# Side-chain changes in a nanobody against a DUF2071 domain-containing protein

The target was a DUF2071 domain-containing protein, or possibly a single domain of it. Its site lay mostly on β-strands and mixed hydrophobic side chains with polar and charged ones.

Target sequence: MKIPVIHGYIERRLLINYTVDPEIVSGILPGPFRPKLYKGKAIVGICLIRLKHIKPKGIPDFLGIGSENAAHRIAVEWDEEGILKEGVYIPRRDTSSRINAVVGGRIFPGKHHLATFDVKEKQHAYHIDILSSDQTFVSISAALADTFTNDSIFGTLDEVADFFEKGCDGYSPNGKSFDGLRLHTYQWKVKPLKVDHLSSSFFEDEHIFPKNSISFDNAILMENIEHEWHSLPVNHISSLRKIYS

Starting nanobody (VHH) sequence: QVQLVETGGGLVQPGGSLRLSCAASGFTVSDSIMGWARQVPGKGLEWVSYILLFGLTLYQSSVKGRFTISRDNAKSTVYLQMNSLKPEDTAVYYCARLGASKFSEGKRGSKDYWGQGTQVTVSS

Structure prediction before any mutation:
């Protein structure tokens, strides 16, 4: 089955980042992935993405669909034929779109859970509840900040942006295999967010993330970014999963 | 001084209804994820329902469609309306305030707070 190139716009993307003890994340990741570290910590997080005009490339924008989406992400690296590769592993995706929930992993890379998004957004103030069909939830209150936080392991906005800009390849689990996506953004521009409240049932699950093994680090915003989605061939990386198993 | 006080428990016949109330003080109810858990005899503590920061609600599968969580910010009160009660709903019910990160306070994982509980008994 051939997945077409998908075109669309990121209207708003919140990228919410945590630091985690690397050994915890190593235990979660399937082969061949290992955590991509920053100053000795694994970096994980949640992207909250409002997409618009999502359609096969070459189709008019008015025929595209819009949706609210969430991706739980782990920054990873792996070796592929002697070459160091970087990207993200995405253990779960959530969408407001019934189309994305049905066709995810068939037409669009990655299986999507249907979720309810209650979004209250005014002039860069964000109040968002997300409740998935399996009752995974996220609650966040955030707003545009004047400056990047002093408490981040990254130090500066440019350092966090550089860390994520290189990792445009994403892989999601698909049984014993993966689904792969390359996101090509036409521009890369980020702004800092101040987070006032954050809860994540996924990252606060103490059976996976023992208390004190994970800490919120920073959040950043991207807006109005034109992009394309390209599916990735997965035969090679799926065979590596079997070898490392 | 965060305090949570549950009321409204009691004895009820199968198929009956009860409304539990949780009076909260020492914080703003709407700024917290609030919920209910229960201690079922012979089992551990299990969650029942939560209301998220901005109003979405979630329920344990065994109570979905029968129980309704709500809050009244003016009264600083969280409710659990329990309908179509069954003998397996017999438990001590606890109101909870889940810890939320508030980054102006400089740390993640504020303490969870619990009430003393109210007994619900569903029996003929």
């Amino acid at each position: 089955m051939k997945i077409p190139v998908i075109h669309g716009y990121i209207e708003r993307r919140l990228l919410i980042n945590y630091t985690v003890d690397p050994e915890i994340v190593s235990g979660i990741l399937p082969g061949p992935f290992r955590p991509k570290l920053y100053k000795g910590k694994a970096i994980v997080g949640i992207c909250l993405i409002r997409l618009k005009h999502i359609k096969p490339k070459g189709i008019p924008d008015f025929l595209g669909i819009g949706s609210e989406n969430a991706a739980h992400r782990i920054a990873v690296e792996w070796d592929e034929e002697g070459i160091l590769k970087e990207g993200v592993y995405i253990p779960r995706r959530d969408t407001s779109s019934r189309i994305n929930a049905v066709v995810g992993g068939r037409i669009f890379p990655g299986k999507h859970h249907l979720a309810t998004f209650d979004v209250k957004e005014k002039q860069h103030a964000y109040h968002i509840d997300i409740l998935s069909s399996d009752q995974t939830f996220v609650s966040i209150s955030a707003a545009l900040a004047d400056t990047f936080t002093n408490d981040s392991i990254f130090g500066t906005l440019d350092e966090v942006a550089d860390f994520f800009e290189k990792g445009c390849d994403g892989y999601s689990p698909n049984g014993k295999s993966f689904d792969g996506l390359r996101l090509h953004t036409y521009q890369w521009k980020v702004k800092p967010l101040k987070v006032d409240h954050l809860s994540s049932s996924f990252f606060e699950d103490e059976h996976i993330f023992p208390k004190n093994s994970i800490s919120f680090d920073n959040a950043i915003l991207m807006e109005n970014i034109e992009h394309e989605w390209h599916s990735l061939p997965v035969n090679h990386i799926s065979s590596l999963r079997k070898i490392y198993s | 001084q965060v305090q949570l006080v549950e009321t409204g428990g009691g004895l009820v016949q199968p198929g009956g209804s009860l409304r539990l109330s949780c009076a909260a003080s020492g914080f703003t109810v709407s700024d917290s994820i609030m919920g209910w858990a229960r201690q079922v005899p012979g089992k551990g503590l299990e969650w029942v329902s939560y209301i998220l920061l901005f109003g979405l609600t979630l329920y344990q599968s065994s109570v979905k469609g029968r129980f309704t969580i709500s809050r009244d910010n003016a009264k600083s009160t969280v409710y659990l309306q329990m309908n179509s009660l069954k003998p397996e709903d017999t438990a001590v019910y606890y109101c909870a305030r889940l810890g939320a990160s508030k980054f102006s306070e400089g740390k993640r994982g504020s303490k969870d707070y619990w009430g003393q509980g109210t007994q619900v008994t569903v029996s003929s």

Every structure and binding effect described here was computed, not measured. Residues are numbered sequentially along each chain rather than by an antibody scheme. Each trial altered the running best, initially the starting nanobody, and was compared with it.

## 1. K102Q

Lys102, in the binder's CDR3, rested against target His197. With K102Q, predicted binding got worse. The variant could not be placed reliably on the target, so the contacts did not reveal whether lysine's charge or its length mattered.

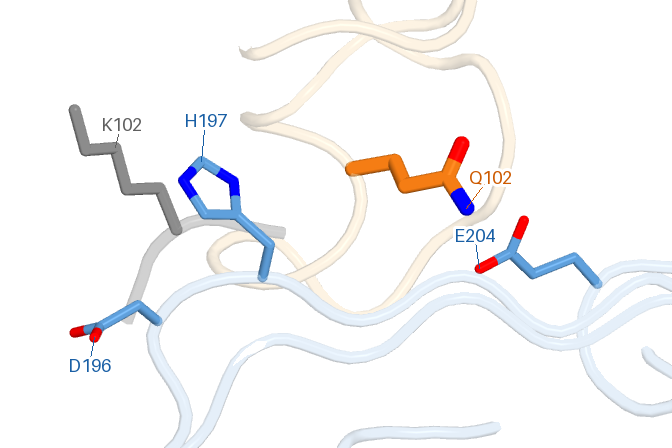
K102Q laid onto the earlier pose, with the old side chain gray, the new one orange and target Asp196, His197 and Glu204 blue. Throughout, dashed lines are the polar contacts of just the one model drawn; a bond that most other predictions lack is treated as absent in the text.

## 2. L52Q and F54M

Both changes fell in CDR2, where Leu52 touched target Asp129 and Phe137, and Phe54 lay along target His127, Ile128 and Asp129. The modelled interaction lost strength against the running best, and no dependable pose emerged. Reduced hydrophobic packing was a plausible cause, although neither change could be singled out.

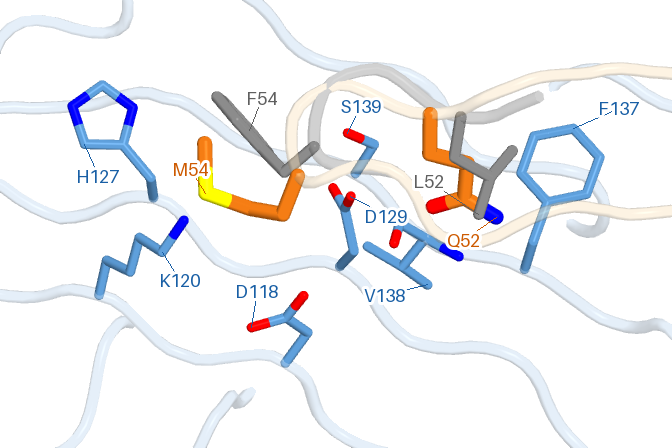
L52Q and F54M near target His127, Asp129 and Phe137.

## 3. L52V

This change shortened binder Leu52, which met target Asp129 and Phe137. L52V was predicted to disfavor complex formation. Its pose was uncertain, but because valine is also nonpolar, the result suggested that leucine's reach or shape mattered.

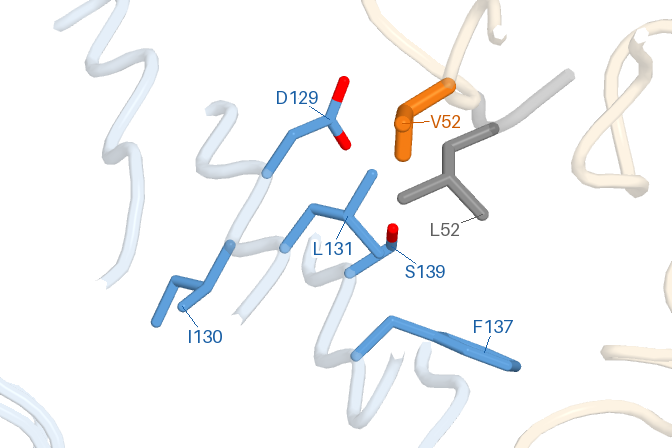
L52V near target Asp129, Leu131 and Phe137.

## 4. L56V

Leu56 of CDR2 sat among target Thr116, Asp118, Asp129, Ile130 and Leu131, its backbone hydrogen-bonded to Asp129. Under L56V, the computed interface became weaker. New contacts could not be assigned with confidence; the shorter, β-branched valine may have covered this patch poorly.

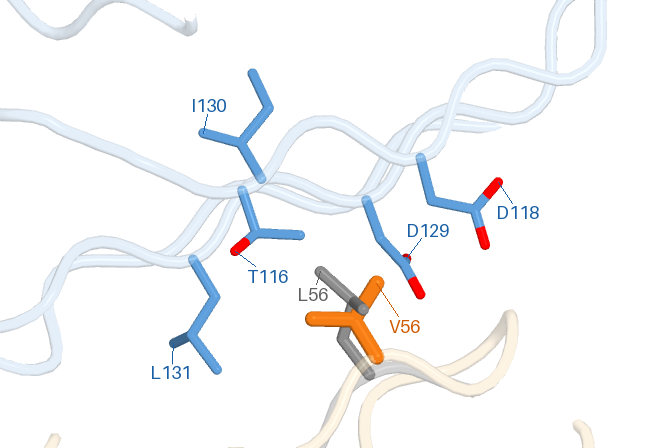
L56V near target Thr116, Asp129 and Leu131.

## 5. L58Y and A100G

Leu58 of CDR2 contacted target Leu131, Gln135 and Phe137, while Ala100 of CDR3 only grazed target His197 and Ser199. Predicted binding after L58Y and A100G was far better than that of the running best, and both were carried forward.

In a shifted pose, Tyr58 lay against target Leu131 and Gln135 and hydrogen-bonded to the latter. Gly100 made no lasting contact, and binder Ser110 gained a hydrogen bond to target Glu206. Tyrosine may have suited this partly polar patch, and glycine may have loosened CDR3, but their contributions were not separated.

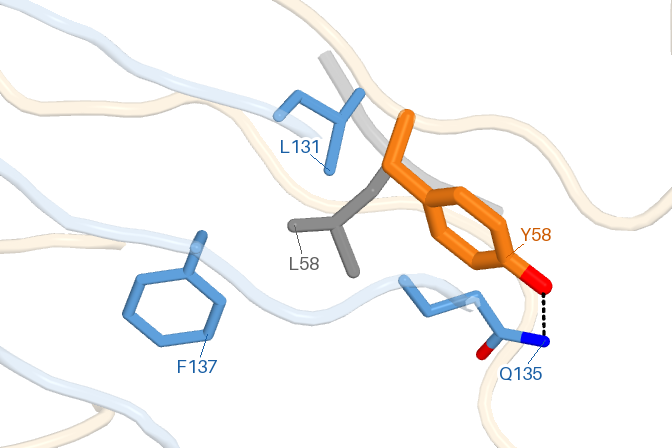
L58Y near target Leu131, Gln135 and Phe137.

## 6. S101I

Ser101 of CDR3 had no consistent contact with the target. With S101I, predicted binding stayed about where it was, and the change was not kept.

The pose moved, and Ile101 packed against target Leu198 and Phe216, forming a backbone-to-backbone hydrogen bond with Leu198. Binder Leu53, Lys102 and Phe103 also gained contacts, but Ser110 lost its bond to target Glu206, so gains and losses may have cancelled.

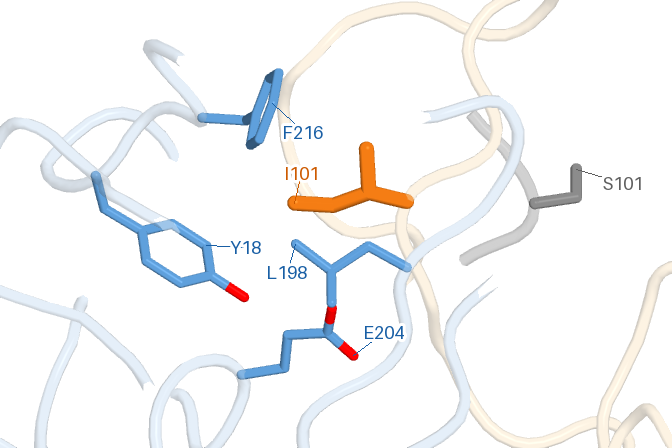
S101I near target Leu198 and Phe216, with the old binder laid onto the new pose.

## 7. L56G

This change removed the side chain of binder Leu56, which touched target Thr116, Asp129, Ile130 and Leu131. The modelled interaction lost a great deal of strength against the running best, and no reliable pose was obtained. As with valine, lost packing was a likely cause, perhaps compounded by glycine's flexibility.

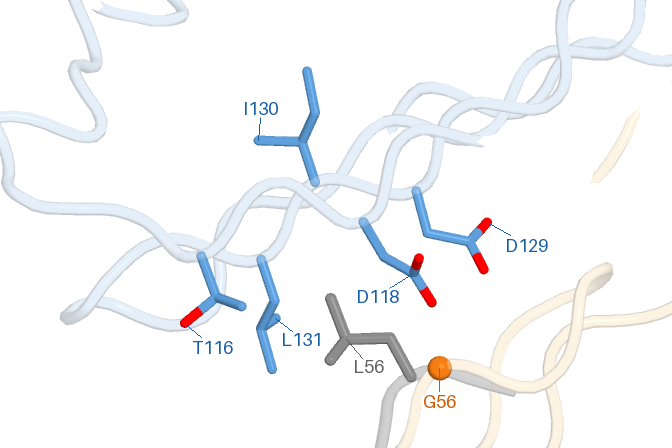
L56G near target Thr116, Asp129, Ile130 and Leu131.

## 8. L56G and F103I

Binder Leu56, seated on the same patch, was replaced together with Phe103 of CDR3, which then had no stable target contact. The pair was predicted to strongly disfavor complex formation, and the binder's placement was unresolved. L56G alone had produced a large loss, so little could be inferred about F103I.

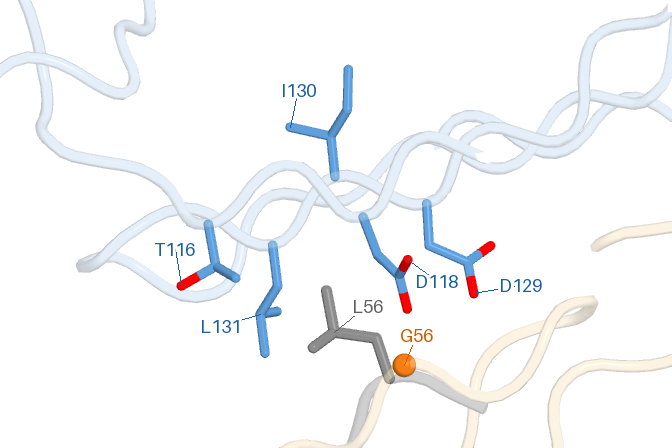
L56G in the double variant, near target Thr116, Asp118 and Asp129.

## 9. S101I and G109P

Neither Ser101 nor Gly109 of CDR3 engaged the target steadily. Under S101I and G109P, the computed interface became stronger, and this variant became the running best.

Ile101 again packed and paired backbones with target Leu198, while Pro109 met target Glu204 and Ile214. Binder Lys102 reached target His197, and binder Phe103 touched target Val195 and paired backbones with Asp196, although Ser110 lost its hydrogen bond. Because S101I alone had been neutral, proline appeared to make the difference, possibly by stiffening the loop and possibly only alongside Ile101.

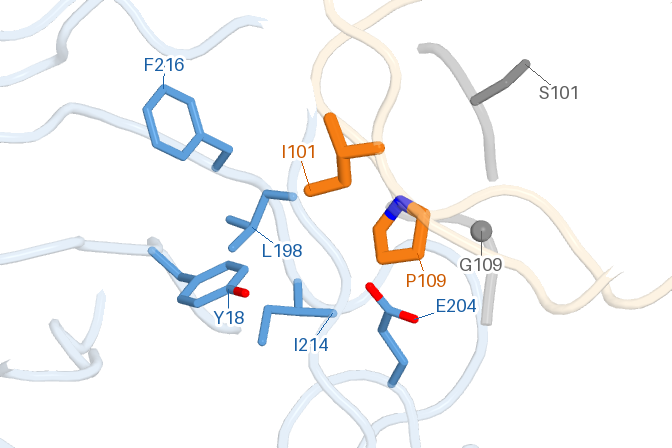
S101I and G109P near target Leu198, Glu204 and Ile214, with the old binder laid onto the new pose.

## 10. D31L and Y50T

Asp31 of CDR1 hydrogen-bonded to target His197. Tyr50 of CDR2 lay against target Leu131 and Phe137 and bonded to the Gln135 backbone. Predicted binding after D31L and Y50T was far worse than that of the running best.

Leu31 only brushed target His197, Thr50 held no contact, and binder Phe103 lost its backbone bond to target Asp196. Leucine's side chain cannot hydrogen-bond and threonine lacks tyrosine's reach, so either change or both could have been responsible.

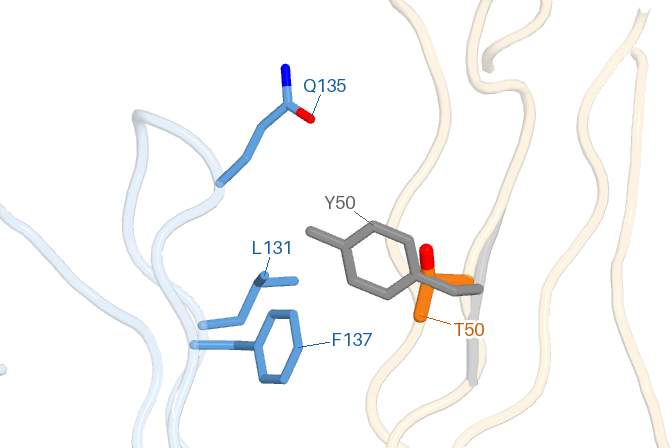
Y50T near target Leu131, Gln135 and Phe137.

## 11. F54S and R108T

Binder Phe54 covered target His127, Ile128, Asp129, Ile140 and Ser141. Arg108 of CDR3 touched target Asn212 and Ser215 and bonded to the Asn212 backbone. With F54S and R108T, predicted binding was essentially unchanged, and neither was retained.

Ser54 contacted target Asp118 and hydrogen-bonded to Asp129, while Thr108 kept only the Ser215 contact. The new polar bond may have helped offset the missing ring and the contacts lost by binder Leu52, Leu53 and Gly55.

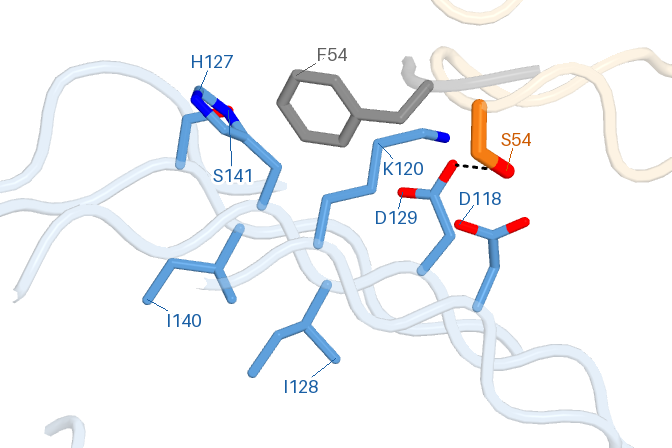
F54S near target Asp118, His127 and Asp129.

## 12. F103V

Binder Phe103 lay against target Val195, Asp196 and Phe216, pairing backbones with Asp196. The modelled interaction of the F103V variant gained strength over the running best, and the change was carried forward.

Val103 preserved all these contacts, and binder Lys107 gained a salt bridge to target Asp151. Valine favors extended backbones, so it may have suited this strand-like pairing while letting the loop settle.

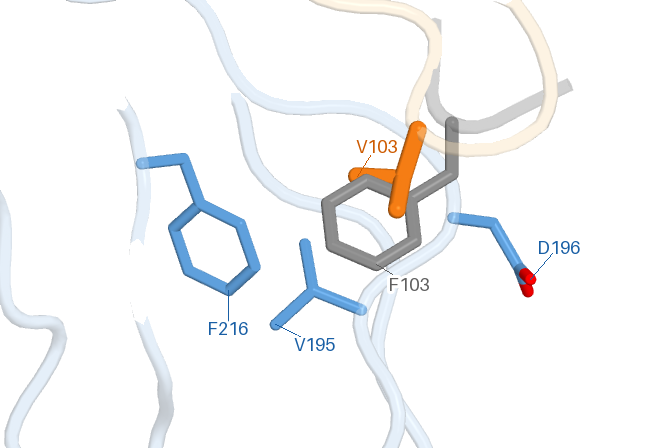
F103V near target Val195, Asp196 and Phe216.

## 13. K107R and R108S

In CDR3, Lys107 formed the salt bridge to target Asp151 and hydrogen bonds with Ser215, Phe216 and Asp217, while Arg108 touched target Asn212 and Ser215. K107R and R108S were predicted to leave complex formation largely unaffected and were not adopted.

Arg107 retained the salt bridge and most hydrogen bonds, whereas Ser108 only skimmed target Ile214 and Ser215. Either positive residue seemed adequate at 107, and the side chain at 108 probably contributed little.

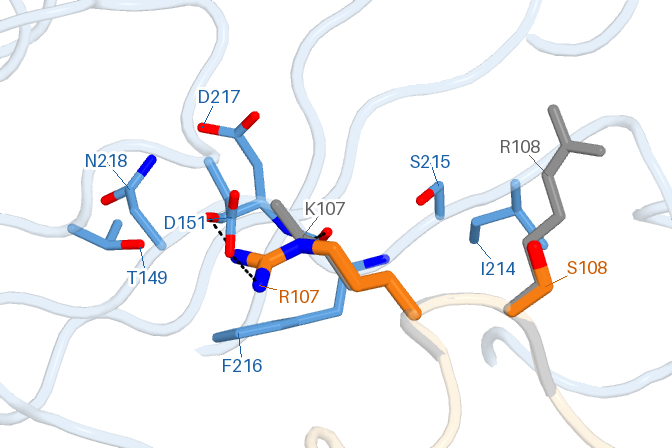
K107R and R108S near target Asp151, Ser215, Phe216 and Asp217.

## 14. F54D

This change put an acid in place of binder Phe54, which spanned target His127 to Asp129, Ile140 and Ser141. Under F54D, the computed interface became weaker. Asp54 formed a salt bridge with target Lys120 but sat close to Asp118 and Asp129. Since serine had been tolerated alongside R108T, charge repulsion was a likelier cause than loss of the ring alone.

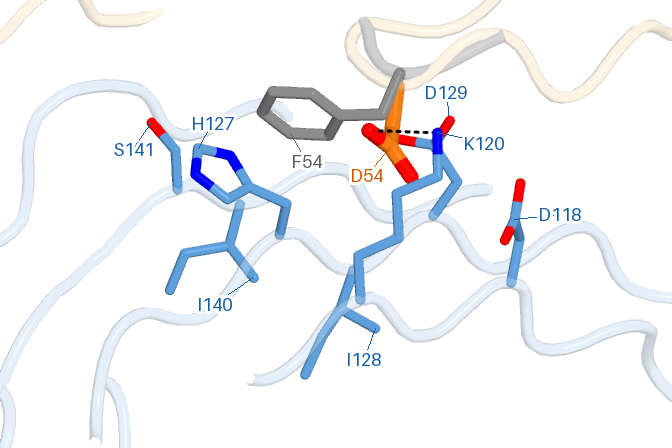
F54D near target Asp118, Lys120 and Asp129.

## 15. F54L and L56F

Binder Phe54 and Leu56 together covered the target strand from His127 to Leu131. Predicted binding after F54L and L56F was far worse than that of the running best.

Leu54 stayed on that strand, but Phe56 left it and lay against target Thr116, Phe117 and Asp118. Binder positions 55 and 56 lost backbone bonds to target Asp129, as did position 53 to Ser139. The bulkier ring may have displaced CDR2, although L56F was not tested alone.

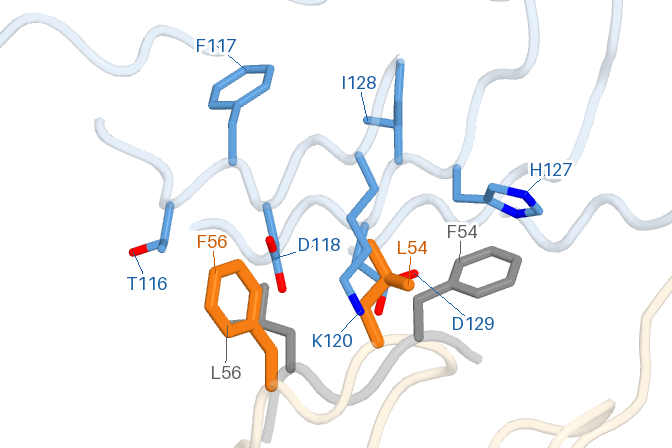
F54L and L56F near target Thr116, Phe117, Asp118 and Asp129.

## 16. L56I and I101A

Binder Leu56 touched target Thr116 and Asp129 to Leu131, while binder Ile101 touched target Leu198 and Phe216. With L56I and I101A, predicted binding got much worse.

Both positions kept their backbone bonds, but Ile56 exchanged target Ile130 for Asp118, and Ala101 packed only against target His197. Binder Leu98, Lys107 and Arg108 each lost a contact. Altered branching at 56, reduced hydrophobic surface at 101, or both could explain the loss.

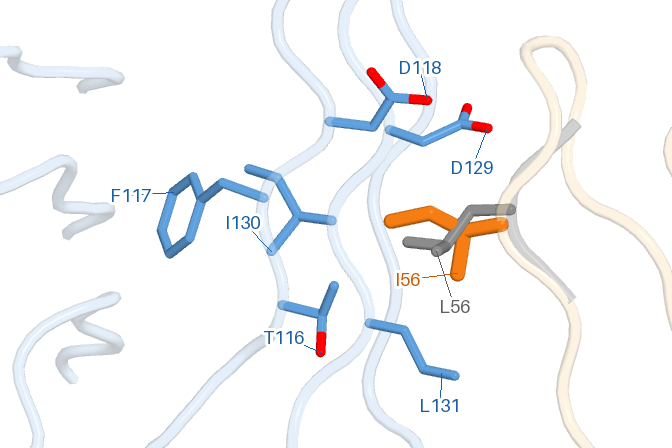
L56I near target Thr116, Asp118, Ile130 and Leu131.

## The best design and what the target favored

The best design carried L58Y, A100G, S101I, F103V and G109P. Its interface was modelled with confidence, and its predicted binding was far better than that of the start.

Final sequence: QVQLVETGGGLVQPGGSLRLSCAASGFTVSDSIMGWARQVPGKGLEWVSYILLFGLTYYQSSVKGRFTISRDNAKSTVYLQMNSLKPEDTAVYYCARLGGIKVSEGKRPSKDYWGQGTQVTVSS

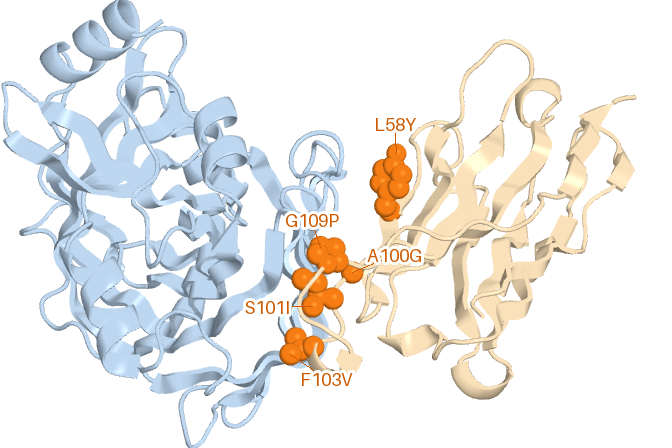
The final complex, with the target pale blue, the binder pale orange and side chains differing from the start as orange spheres.

The predictions favored a binder holding two patches through backbone hydrogen bonds and well-fitted side chains. Around target Asp129, Leu131 and Phe137, CDR2 fared best with leucines at 52 and 56 and hydrogen-bonding tyrosines at 50 and 58. Position 54 accepted phenylalanine or, in a paired change, serine.

Along target Val195 to Leu198 and Ile214 to Asp217, the favored CDR3 combined Gly100, hydrophobic Ile101, long Lys102, compact Val103 and rigid Pro109. A positive residue at 107 faced target Asp151, binder Asp31 bonded to target His197, and binder position 108 appeared permissive.

The predictions argued against shortening Leu52, placing glutamine at 102, introducing an acid at 54, or replacing Asp31 and Tyr50 together. Above all, they favored keeping Leu56, since every variant that replaced it ranked lower.